Q: An arginine sits in the middle of this mostly helical site, surrounded by aromatic rings from an antibody Fv. The target is a type II toxin-antitoxin system RelE family toxin from Rothia nasimurium.

Target sequence: MAYKVTLSRQAEKFLDRLLVGDRNSALDIHRALKELAENPRPIGSQKLEGSKNSYRIKVKVYRVLYRIDGDRIVVEVFKIGHRREVYRGL

Starting Fv: VH: EVQLVESGGALVQPGRSLRLSCAASGFTISSETMHWVRQAPGKGLEWVSGISGRNGETGYADSVKGRFTISRDNAKNSLYLQVNSLRAEDTALYYCVKDLYSLYGGEITKSGFDYWGQGTLVTVSS VL: DIVMTQFPLSLPVTPGEPASISCRSSQSLLHSDGTLFLDWYLQKPGQSPQLLIYLSSNRASGVPDRFSGSGSGTDFTLKISRVEAEDVGVYYCMQNYGTYTFGQGTRLEIK

Folding the sequences together gives this model.
Amino acid sequence: MAYKVTLSRQAEKFLDRLLVGDRNSALDIHRALKELAENPRPIGSQKLEGSKNSYRIKVKVYRVLYRIDGDRIVVEVFKIGHRREVYRGL
Amino acid sequence: EVQLVESGGALVQPGRSLRLSCAASGFTISSETMHWVRQAPGKGLEWVSGISGRNGETGYADSVKGRFTISRDNAKNSLYLQVNSLRAEDTALYYCVKDLYSLYGGEITKSGFDYWGQGTLVTVSS
Amino acid sequence: DIVMTQFPLSLPVTPGEPASISCRSSQSLLHSDGTLFLDWYLQKPGQSPQLLIYLSSNRASGVPDRFSGSGSGTDFTLKISRVEAEDVGVYYCMQNYGTYTFGQGTRLEIK
Repeated sequence: MAYKVTLSRQAEKFLDRLLVGDRNSALDIHRALKELAENPRPIGSQKLEGSKNSYRIKVKVYRVLYRIDGDRIVVEVFKIGHRREVYRGL
Repeated sequence: EVQLVESGGALVQPGRSLRLSCAASGFTISSETMHWVRQAPGKGLEWVSGISGRNGETGYADSVKGRFTISRDNAKNSLYLQVNSLRAEDTALYYCVKDLYSLYGGEITKSGFDYWGQGTLVTVSS
Repeated sequence: DIVMTQFPLSLPVTPGEPASISCRSSQSLLHSDGTLFLDWYLQKPGQSPQLLIYLSSNRASGVPDRFSGSGSGTDFTLKISRVEAEDVGVYYCMQNYGTYTFGQGTRLEIK
């Protein structure tokens, strides 16, 4: 059963910036998002500390932060960013 | 038919500014990634700047960062390059370029700079 | 930055004969899925550049099948199986793995 993957505006803009300047990494992240649709808890995913249903996966120096809504069968990617910056404001 | 027509190049003194324009037809500019690429007289090609289609995210070569600004006007279907603090080494023919890059379902289906304008010449001379 | 080095820089050829142009990158352009982020362009005299080959080996629309590309990580080759007079110009490779960097160009000329 495939989950619907949605992206926040921040996540979309981050990917678009990579498309302009780092196409190899943009491809890596797109493939990781495709994998989340098939399995929202892949090997290497980690629950965010202090959250009920927020998780992250690692893609090289980048992190994809998402929520799982099992009732609607949706993965909500709410932030994508560099590992040094992505956790700010959480 | 896709066409890209650049304008705004001129002969200017160092330290001056210009605004380069590119009128696009045959496609919607906001649906594609667009670039500026330059070529100094008798020299090779150098990427200058790019802007993503959907969200307008920008990138710049280190040689122009902080001095050049890429932008677009979707209503006029036009791409722009504001070139400030011009230096002699910025002398070049400036091309407007359409990027064919497509990433659908996590796979690249097409790639490459598939359409180029004729270029607009910027000459920076004392 | 990824540095792209082309050779030869000048390539005189006899019409009807094959030609081969090489491009080397300072780091691998290979994605883990097998994609090679390398394009080839031709700039004919007095004209704007035109796309020949994208992603190492795919011919762009309208490009004759006498042009072919291949590569492996850092070493890329453009081949012309039988050179025609219309093939004269400067050939550029370009990486789009990170940002965008062109090789310095290979001028193909008729002997």

How are changes to this antibody judged?

A: Structures and binding effects alike are computed, not measured, and reflect a structure prediction model's assessment of the interface. Each round is made from the running best and compared with it. Antibody residues carry HC or LC for heavy or light chain, unlabelled residues are the target's, and numbering is sequential along each chain.

Q: What does LC Tyr97→Leu do?

A: Predicted binding is far weaker, so the starting design stays. In CDR-L3, the tyrosine lies against Asn24 and hydrogen-bonds to it, while its backbone pairs with those of Arg23 and Asn24. With leucine, the model cannot place the complex reliably. The tyrosine may hold this loop in position for those bonds.

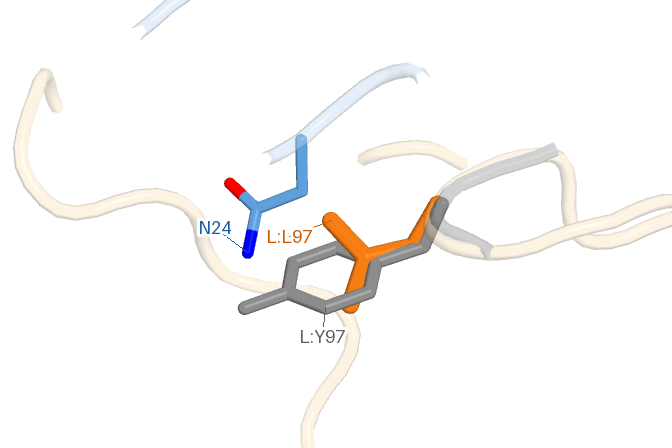
LC Tyr97→Leu beside target Asn24, with the old side chain gray, the new one orange and target residues blue. Here and below, any dashes link polar atoms that lie close in one sampled model; the text follows the consensus of the predictions, so the two can differ.

Q: And HC Glu32→Tyr?

A: It is predicted to improve binding and becomes the running best. Neither side chain at this CDR-H1 position keeps steady contact with the target. HC Arg54 newly rests against Glu12, but the contacts do not really explain the gain.

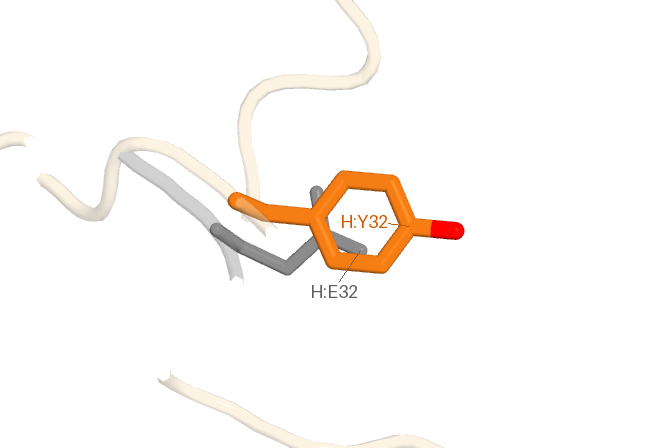
HC Glu32→Tyr, with no target residue near enough to draw.

Q: What about LC His31→Trp with LC Thr35→Leu?

A: Predicted affinity is much lower, and both are dropped. The CDR-L1 histidine fits against Asn24, Leu27 and Asp28, hydrogen-bonding to Asp28. Tryptophan keeps most of this but trades the Asn24 packing for a bond to its backbone, while leucine loses the threonine's faint touch on Leu27. Elsewhere, despite some new hydrogen bonds, Arg23 loses its salt bridge to HC Asp99 and its contact with LC Phe37. That disturbance may be the cost, though neither substitution can be singled out.

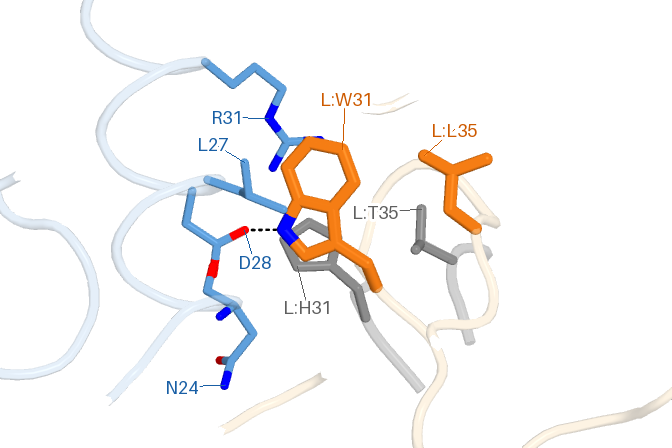
LC His31→Trp and LC Thr35→Leu with target Asn24, Leu27, Asp28 and Arg31.

Q: How does HC Arg54→Gly fare?

A: It is predicted to impair binding severely, so arginine stays. From CDR-H2, the arginine lies along Glu12 and Asp16 and forms a salt bridge with Asp16. The glycine variant has no dependable modelled arrangement, plausibly because it removes a positive charge suited to this acidic patch and loosens the loop.

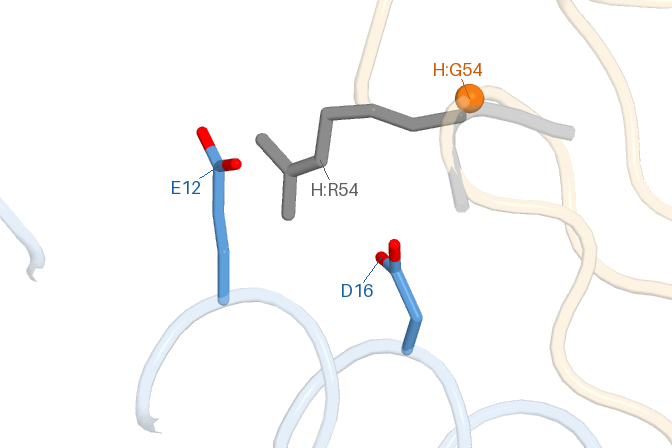
HC Arg54→Gly with target Glu12 and Asp16.

Q: What happens with LC Tyr100→Glu?

A: Predicted binding is much weaker, and the tyrosine is kept. This CDR-L3 residue packs against Val20 and Arg23 and hydrogen-bonds to Arg23 and the backbones of Leu19 and Val20. Glutamate only grazes Leu19 and Gly21. An acid might seem a natural partner for Arg23, but it forms no salt bridge here and apparently cannot replace the ring and hydroxyl.

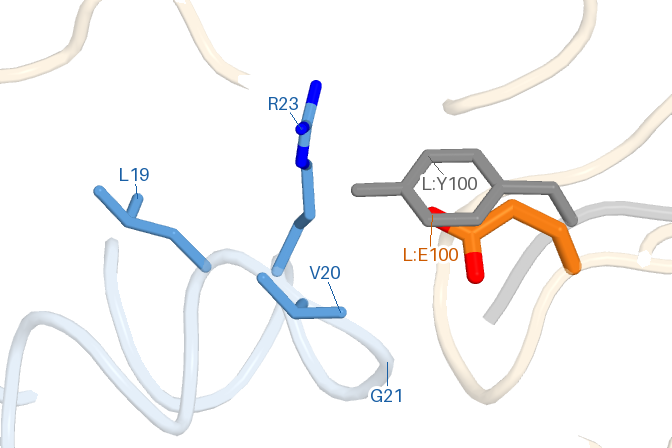
LC Tyr100→Glu with target Leu19, Val20, Gly21 and Arg23.

Q: And HC Gly105→Asp?

A: Predicted affinity is higher, and the substitution joins the running best. Glycine in CDR-H3 offers Lys34 only a backbone hydrogen bond. Aspartate lies against the lysine and forms a salt bridge, a charge pairing that may account for the gain in this design.

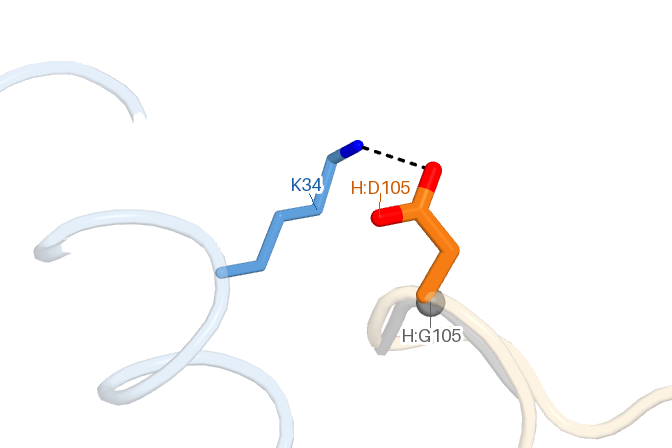
HC Gly105→Asp with target Lys34.

Q: What does LC Thr99→Pro do?

A: It is predicted to impair binding and is set aside. Threonine sits closely against Gly21, which proline scarcely reaches. Proline also restricts the backbone and lacks an amide hydrogen, so it may keep CDR-L3 from following the target's surface.

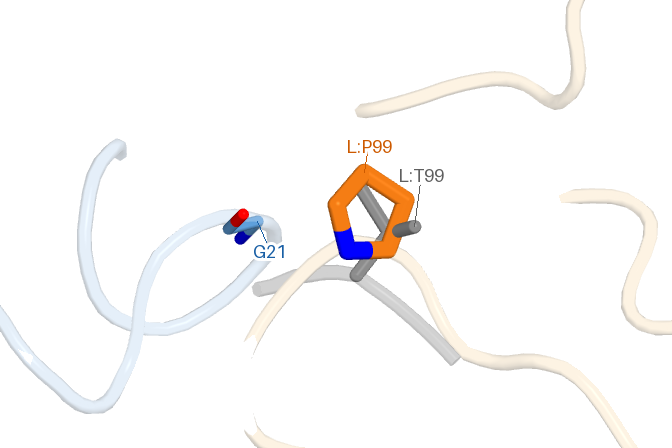
LC Thr99→Pro with target Gly21.

Q: What about LC Phe37→Leu?

A: Predicted affinity is far lower, so phenylalanine remains. Its ring in CDR-L1 covers Arg23 and Asn24, whereas leucine meets Asn24 and Leu27. Arg23 also loses HC Tyr101 and its salt bridge to HC Asp99. New contacts appear, including an HC Glu107 salt bridge to Lys34, but they seem not to make up for the disrupted surroundings of Arg23.

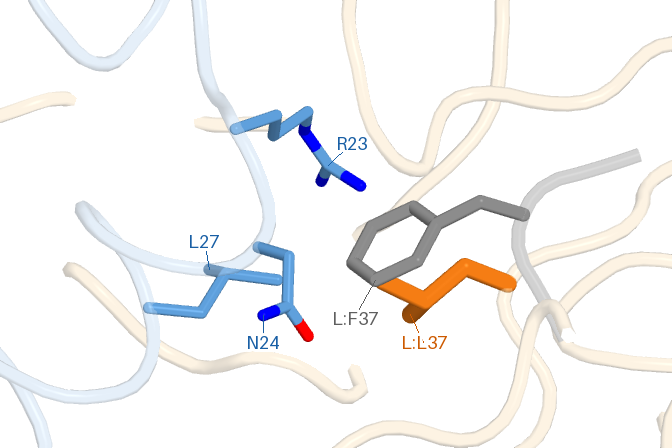
LC Phe37→Leu with target Arg23, Asn24 and Leu27.

Q: How do HC Gly106→Val and LC Phe37→Val fare together?

A: Predicted binding is far weaker, and neither is kept. Beforehand, the glycine backbone bonds to Arg31 and the phenylalanine rests on Arg23 and Asn24. Afterward, the model finds no trustworthy fit. Losing the ring could suffice, given the leucine result, but a branched side chain may also strain CDR-H3.

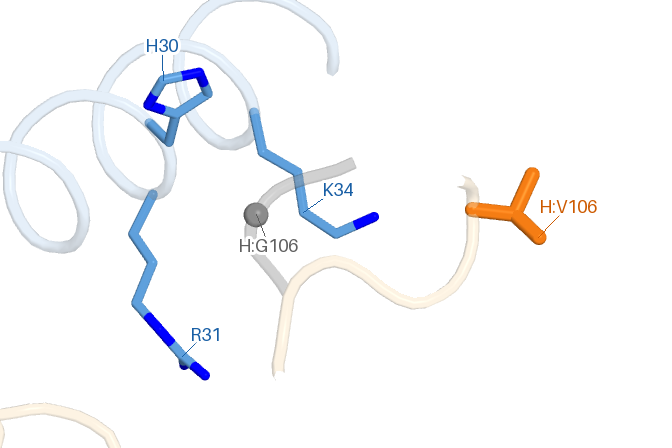
HC Gly106→Val, laid onto the earlier design's pose, with target His30, Arg31 and Lys34.

Q: And HC Gly50→Met with HC Asn55→Glu?

A: The pair is predicted to impair binding greatly and is discarded. The glycine just brushes Val20, while the asparagine lies against Lys13 and Asp16 and hydrogen-bonds to Asp16. The variant's placement is too uncertain to read. Methionine might crowd the interface, or glutamate might repel Asp16, and this round cannot separate the two.

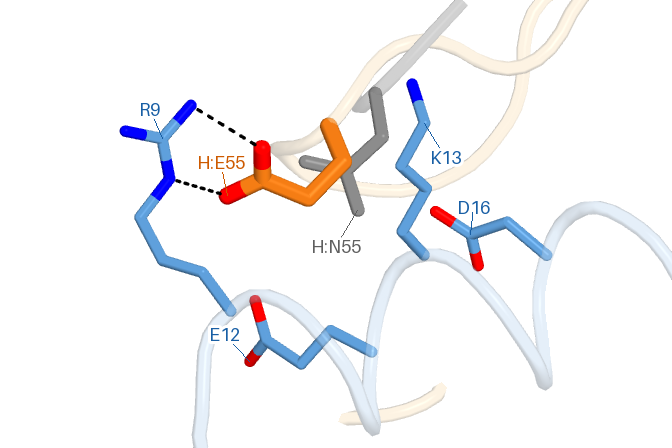
HC Asn55→Glu with target Arg9, Glu12, Lys13 and Asp16.

Q: What happens with LC Ser32→Asn and LC Asp33→Asn?

A: Predicted binding is about the same, so the running best stands. The serine's slight touch on Asp28 disappears, and the aspartate's salt bridge to Arg31 gives way to glancing contact with Leu27 and Arg31. That bridge appears dispensable, as charge pairs competing with water often are.

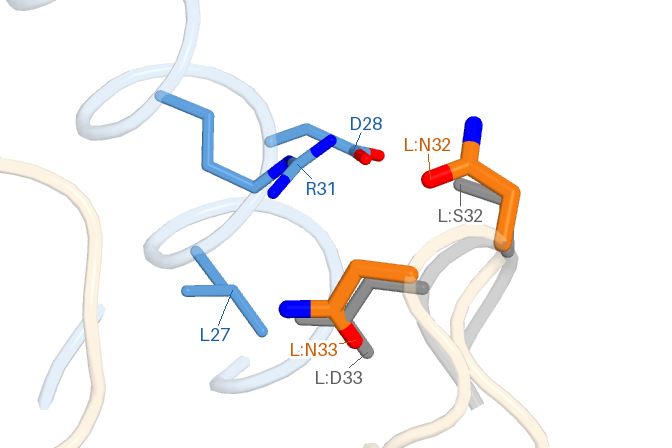
LC Ser32→Asn and LC Asp33→Asn with target Leu27, Asp28 and Arg31.

Q: What about HC Thr33→Ile with LC Gly98→Lys?

A: Predicted binding is stronger, and both enter the running best. The old residues only skim the region from Leu19 to Arg23. Isoleucine now makes a hydrophobic contact with Leu19, and lysine lies against Asp22, bringing opposite charges near without a modelled salt bridge. LC His31 stops packing against Asp28, as does LC Thr99 against Gly21. This round alone cannot divide the credit.

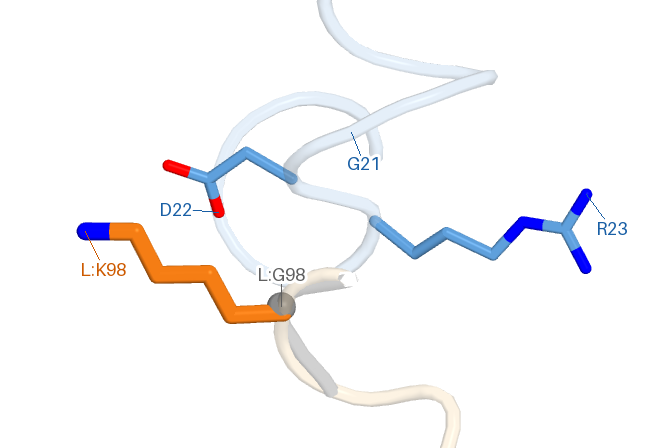
LC Gly98→Lys with target Gly21, Asp22 and Arg23.

Q: What does the reversal HC Ile33→Thr do?

A: Predicted affinity hardly changes, and the running best keeps isoleucine. Threonine gives up the close fit on Leu19 and again just brushes Leu19, Val20 and Arg23. This suggests that LC Lys98 supplies most of the previous gain.

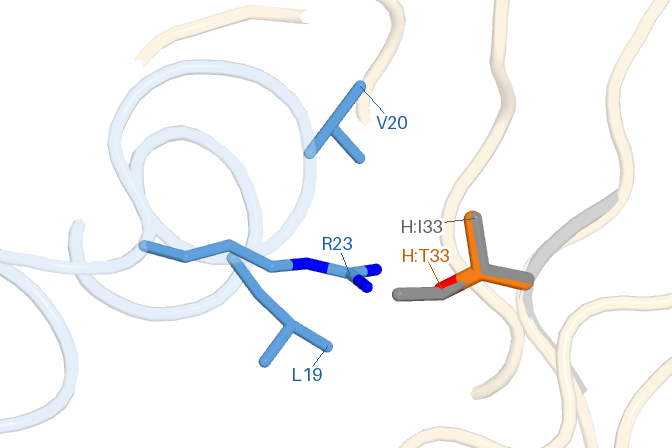
HC Ile33→Thr with target Leu19, Val20 and Arg23.

Q: And the reversal HC Asp105→Gly?

A: It leaves predicted binding roughly level, so aspartate stays. In the running best, the aspartate still touches Lys34 but no longer forms the salt bridge, and glycine restores the backbone hydrogen bond. The earlier advantage therefore seems to depend on the rest of the design.

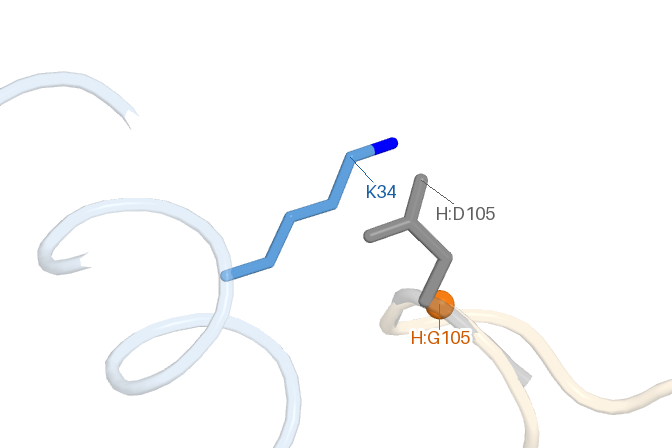
HC Asp105→Gly with target Lys34.

Q: How do HC Tyr101→Trp and LC Asp33→Leu fare?

A: Predicted affinity is essentially unchanged, and neither is carried forward. Tryptophan preserves the tyrosine's packing against Leu19 and Arg23 and adds a hydrogen bond to the Leu19 backbone. Leucine stays against Arg31 without the aspartate's salt bridge. Both may be tolerated, or a gain may offset a loss.

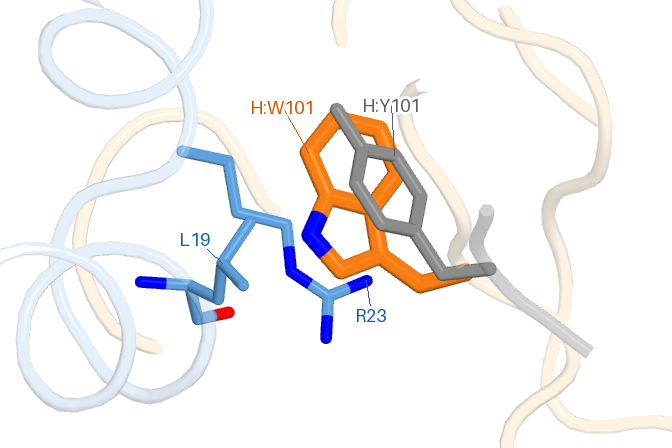
HC Tyr101→Trp with target Leu19 and Arg23.

Q: What happens with LC Phe37→Tyr?

A: Predicted binding holds steady, and phenylalanine is retained. Tyrosine covers Arg23 and Asn24 just as phenylalanine does. Set beside the leucine and valine variants, this points to the flat aromatic ring as the feature that matters.

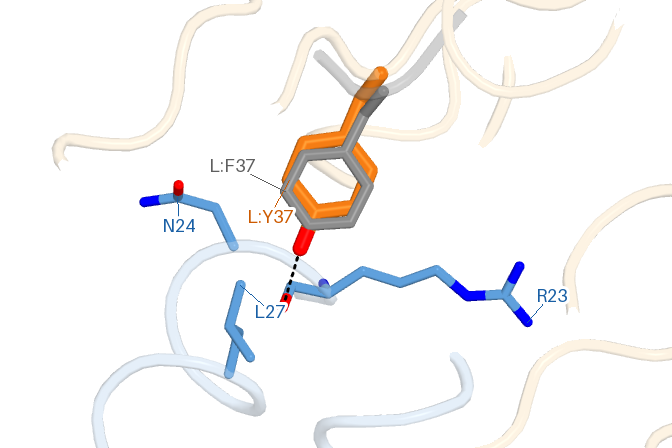
LC Phe37→Tyr with target Arg23, Asn24 and Leu27.

Q: And HC Glu107→Trp with LC Asn96→Gln?

A: The pair makes little difference to predicted affinity and is not adopted. Tryptophan loses the glutamate's salt bridge to Arg31 and finds no lasting contact. The longer glutamine packs against and hydrogen-bonds to Arg23, which asparagine hardly reaches. HC Asn55 also loses a backbone hydrogen bond to Asp16, so gains and losses may cancel.

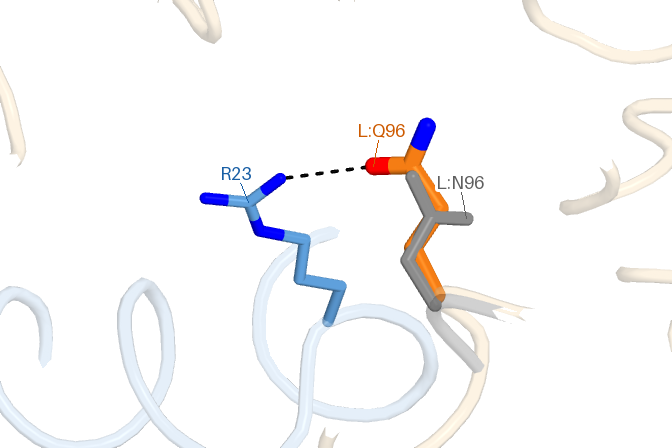
LC Asn96→Gln with target Arg23.

Q: Which design is best overall?

A: The one carrying HC Glu32→Tyr, HC Thr33→Ile, HC Gly105→Asp and LC Gly98→Lys. Its predicted binding is far stronger than the starting design's, and its interface is modelled with confidence.

Final Fv: VH: EVQLVESGGALVQPGRSLRLSCAASGFTISSYIMHWVRQAPGKGLEWVSGISGRNGETGYADSVKGRFTISRDNAKNSLYLQVNSLRAEDTALYYCVKDLYSLYDGEITKSGFDYWGQGTLVTVSS VL: DIVMTQFPLSLPVTPGEPASISCRSSQSLLHSDGTLFLDWYLQKPGQSPQLLIYLSSNRASGVPDRFSGSGSGTDFTLKISRVEAEDVGVYYCMQNYKTYTFGQGTRLEIK

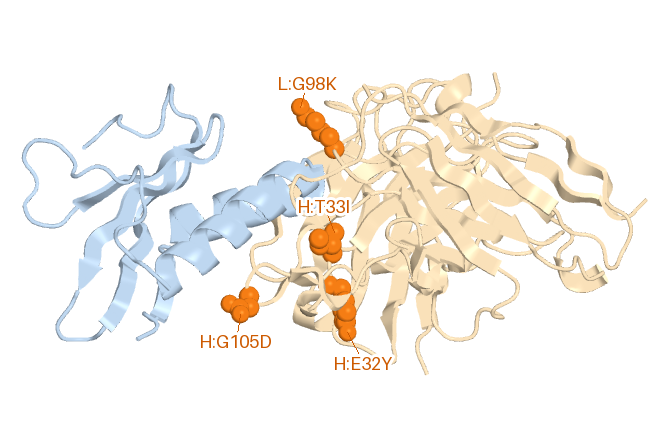
The whole final complex, with the target pale blue, the binder pale orange and side chains that differ from the start as orange spheres.

Q: What does this target want from a binder?

A: The predictions favor an aromatic enclosure for Arg23, with HC Asp99 supplying the opposite charge. That means phenylalanine or tyrosine at LC 37, tyrosine at LC 100 and a ring at HC 101, with LC Tyr97 holding neighbouring Asn24. They also favor keeping LC His31 near Asp28 and HC Asn55 near Asp16, although each is changed only in a pair. Arginine is strongly preferred to glycine at HC 54, even though it is not among the final model's contacts.

Around that core, the predictions favor tyrosine at HC 32 for unclear reasons, probably lysine at LC 98 beside Asp22, and, depending on context, aspartate at HC 105 beside Lys34. Individual salt bridges to Arg31 appear negotiable. The predictions disfavor proline at LC 99 and, more strongly, trading the central aromatic rings for aliphatic or acidic side chains.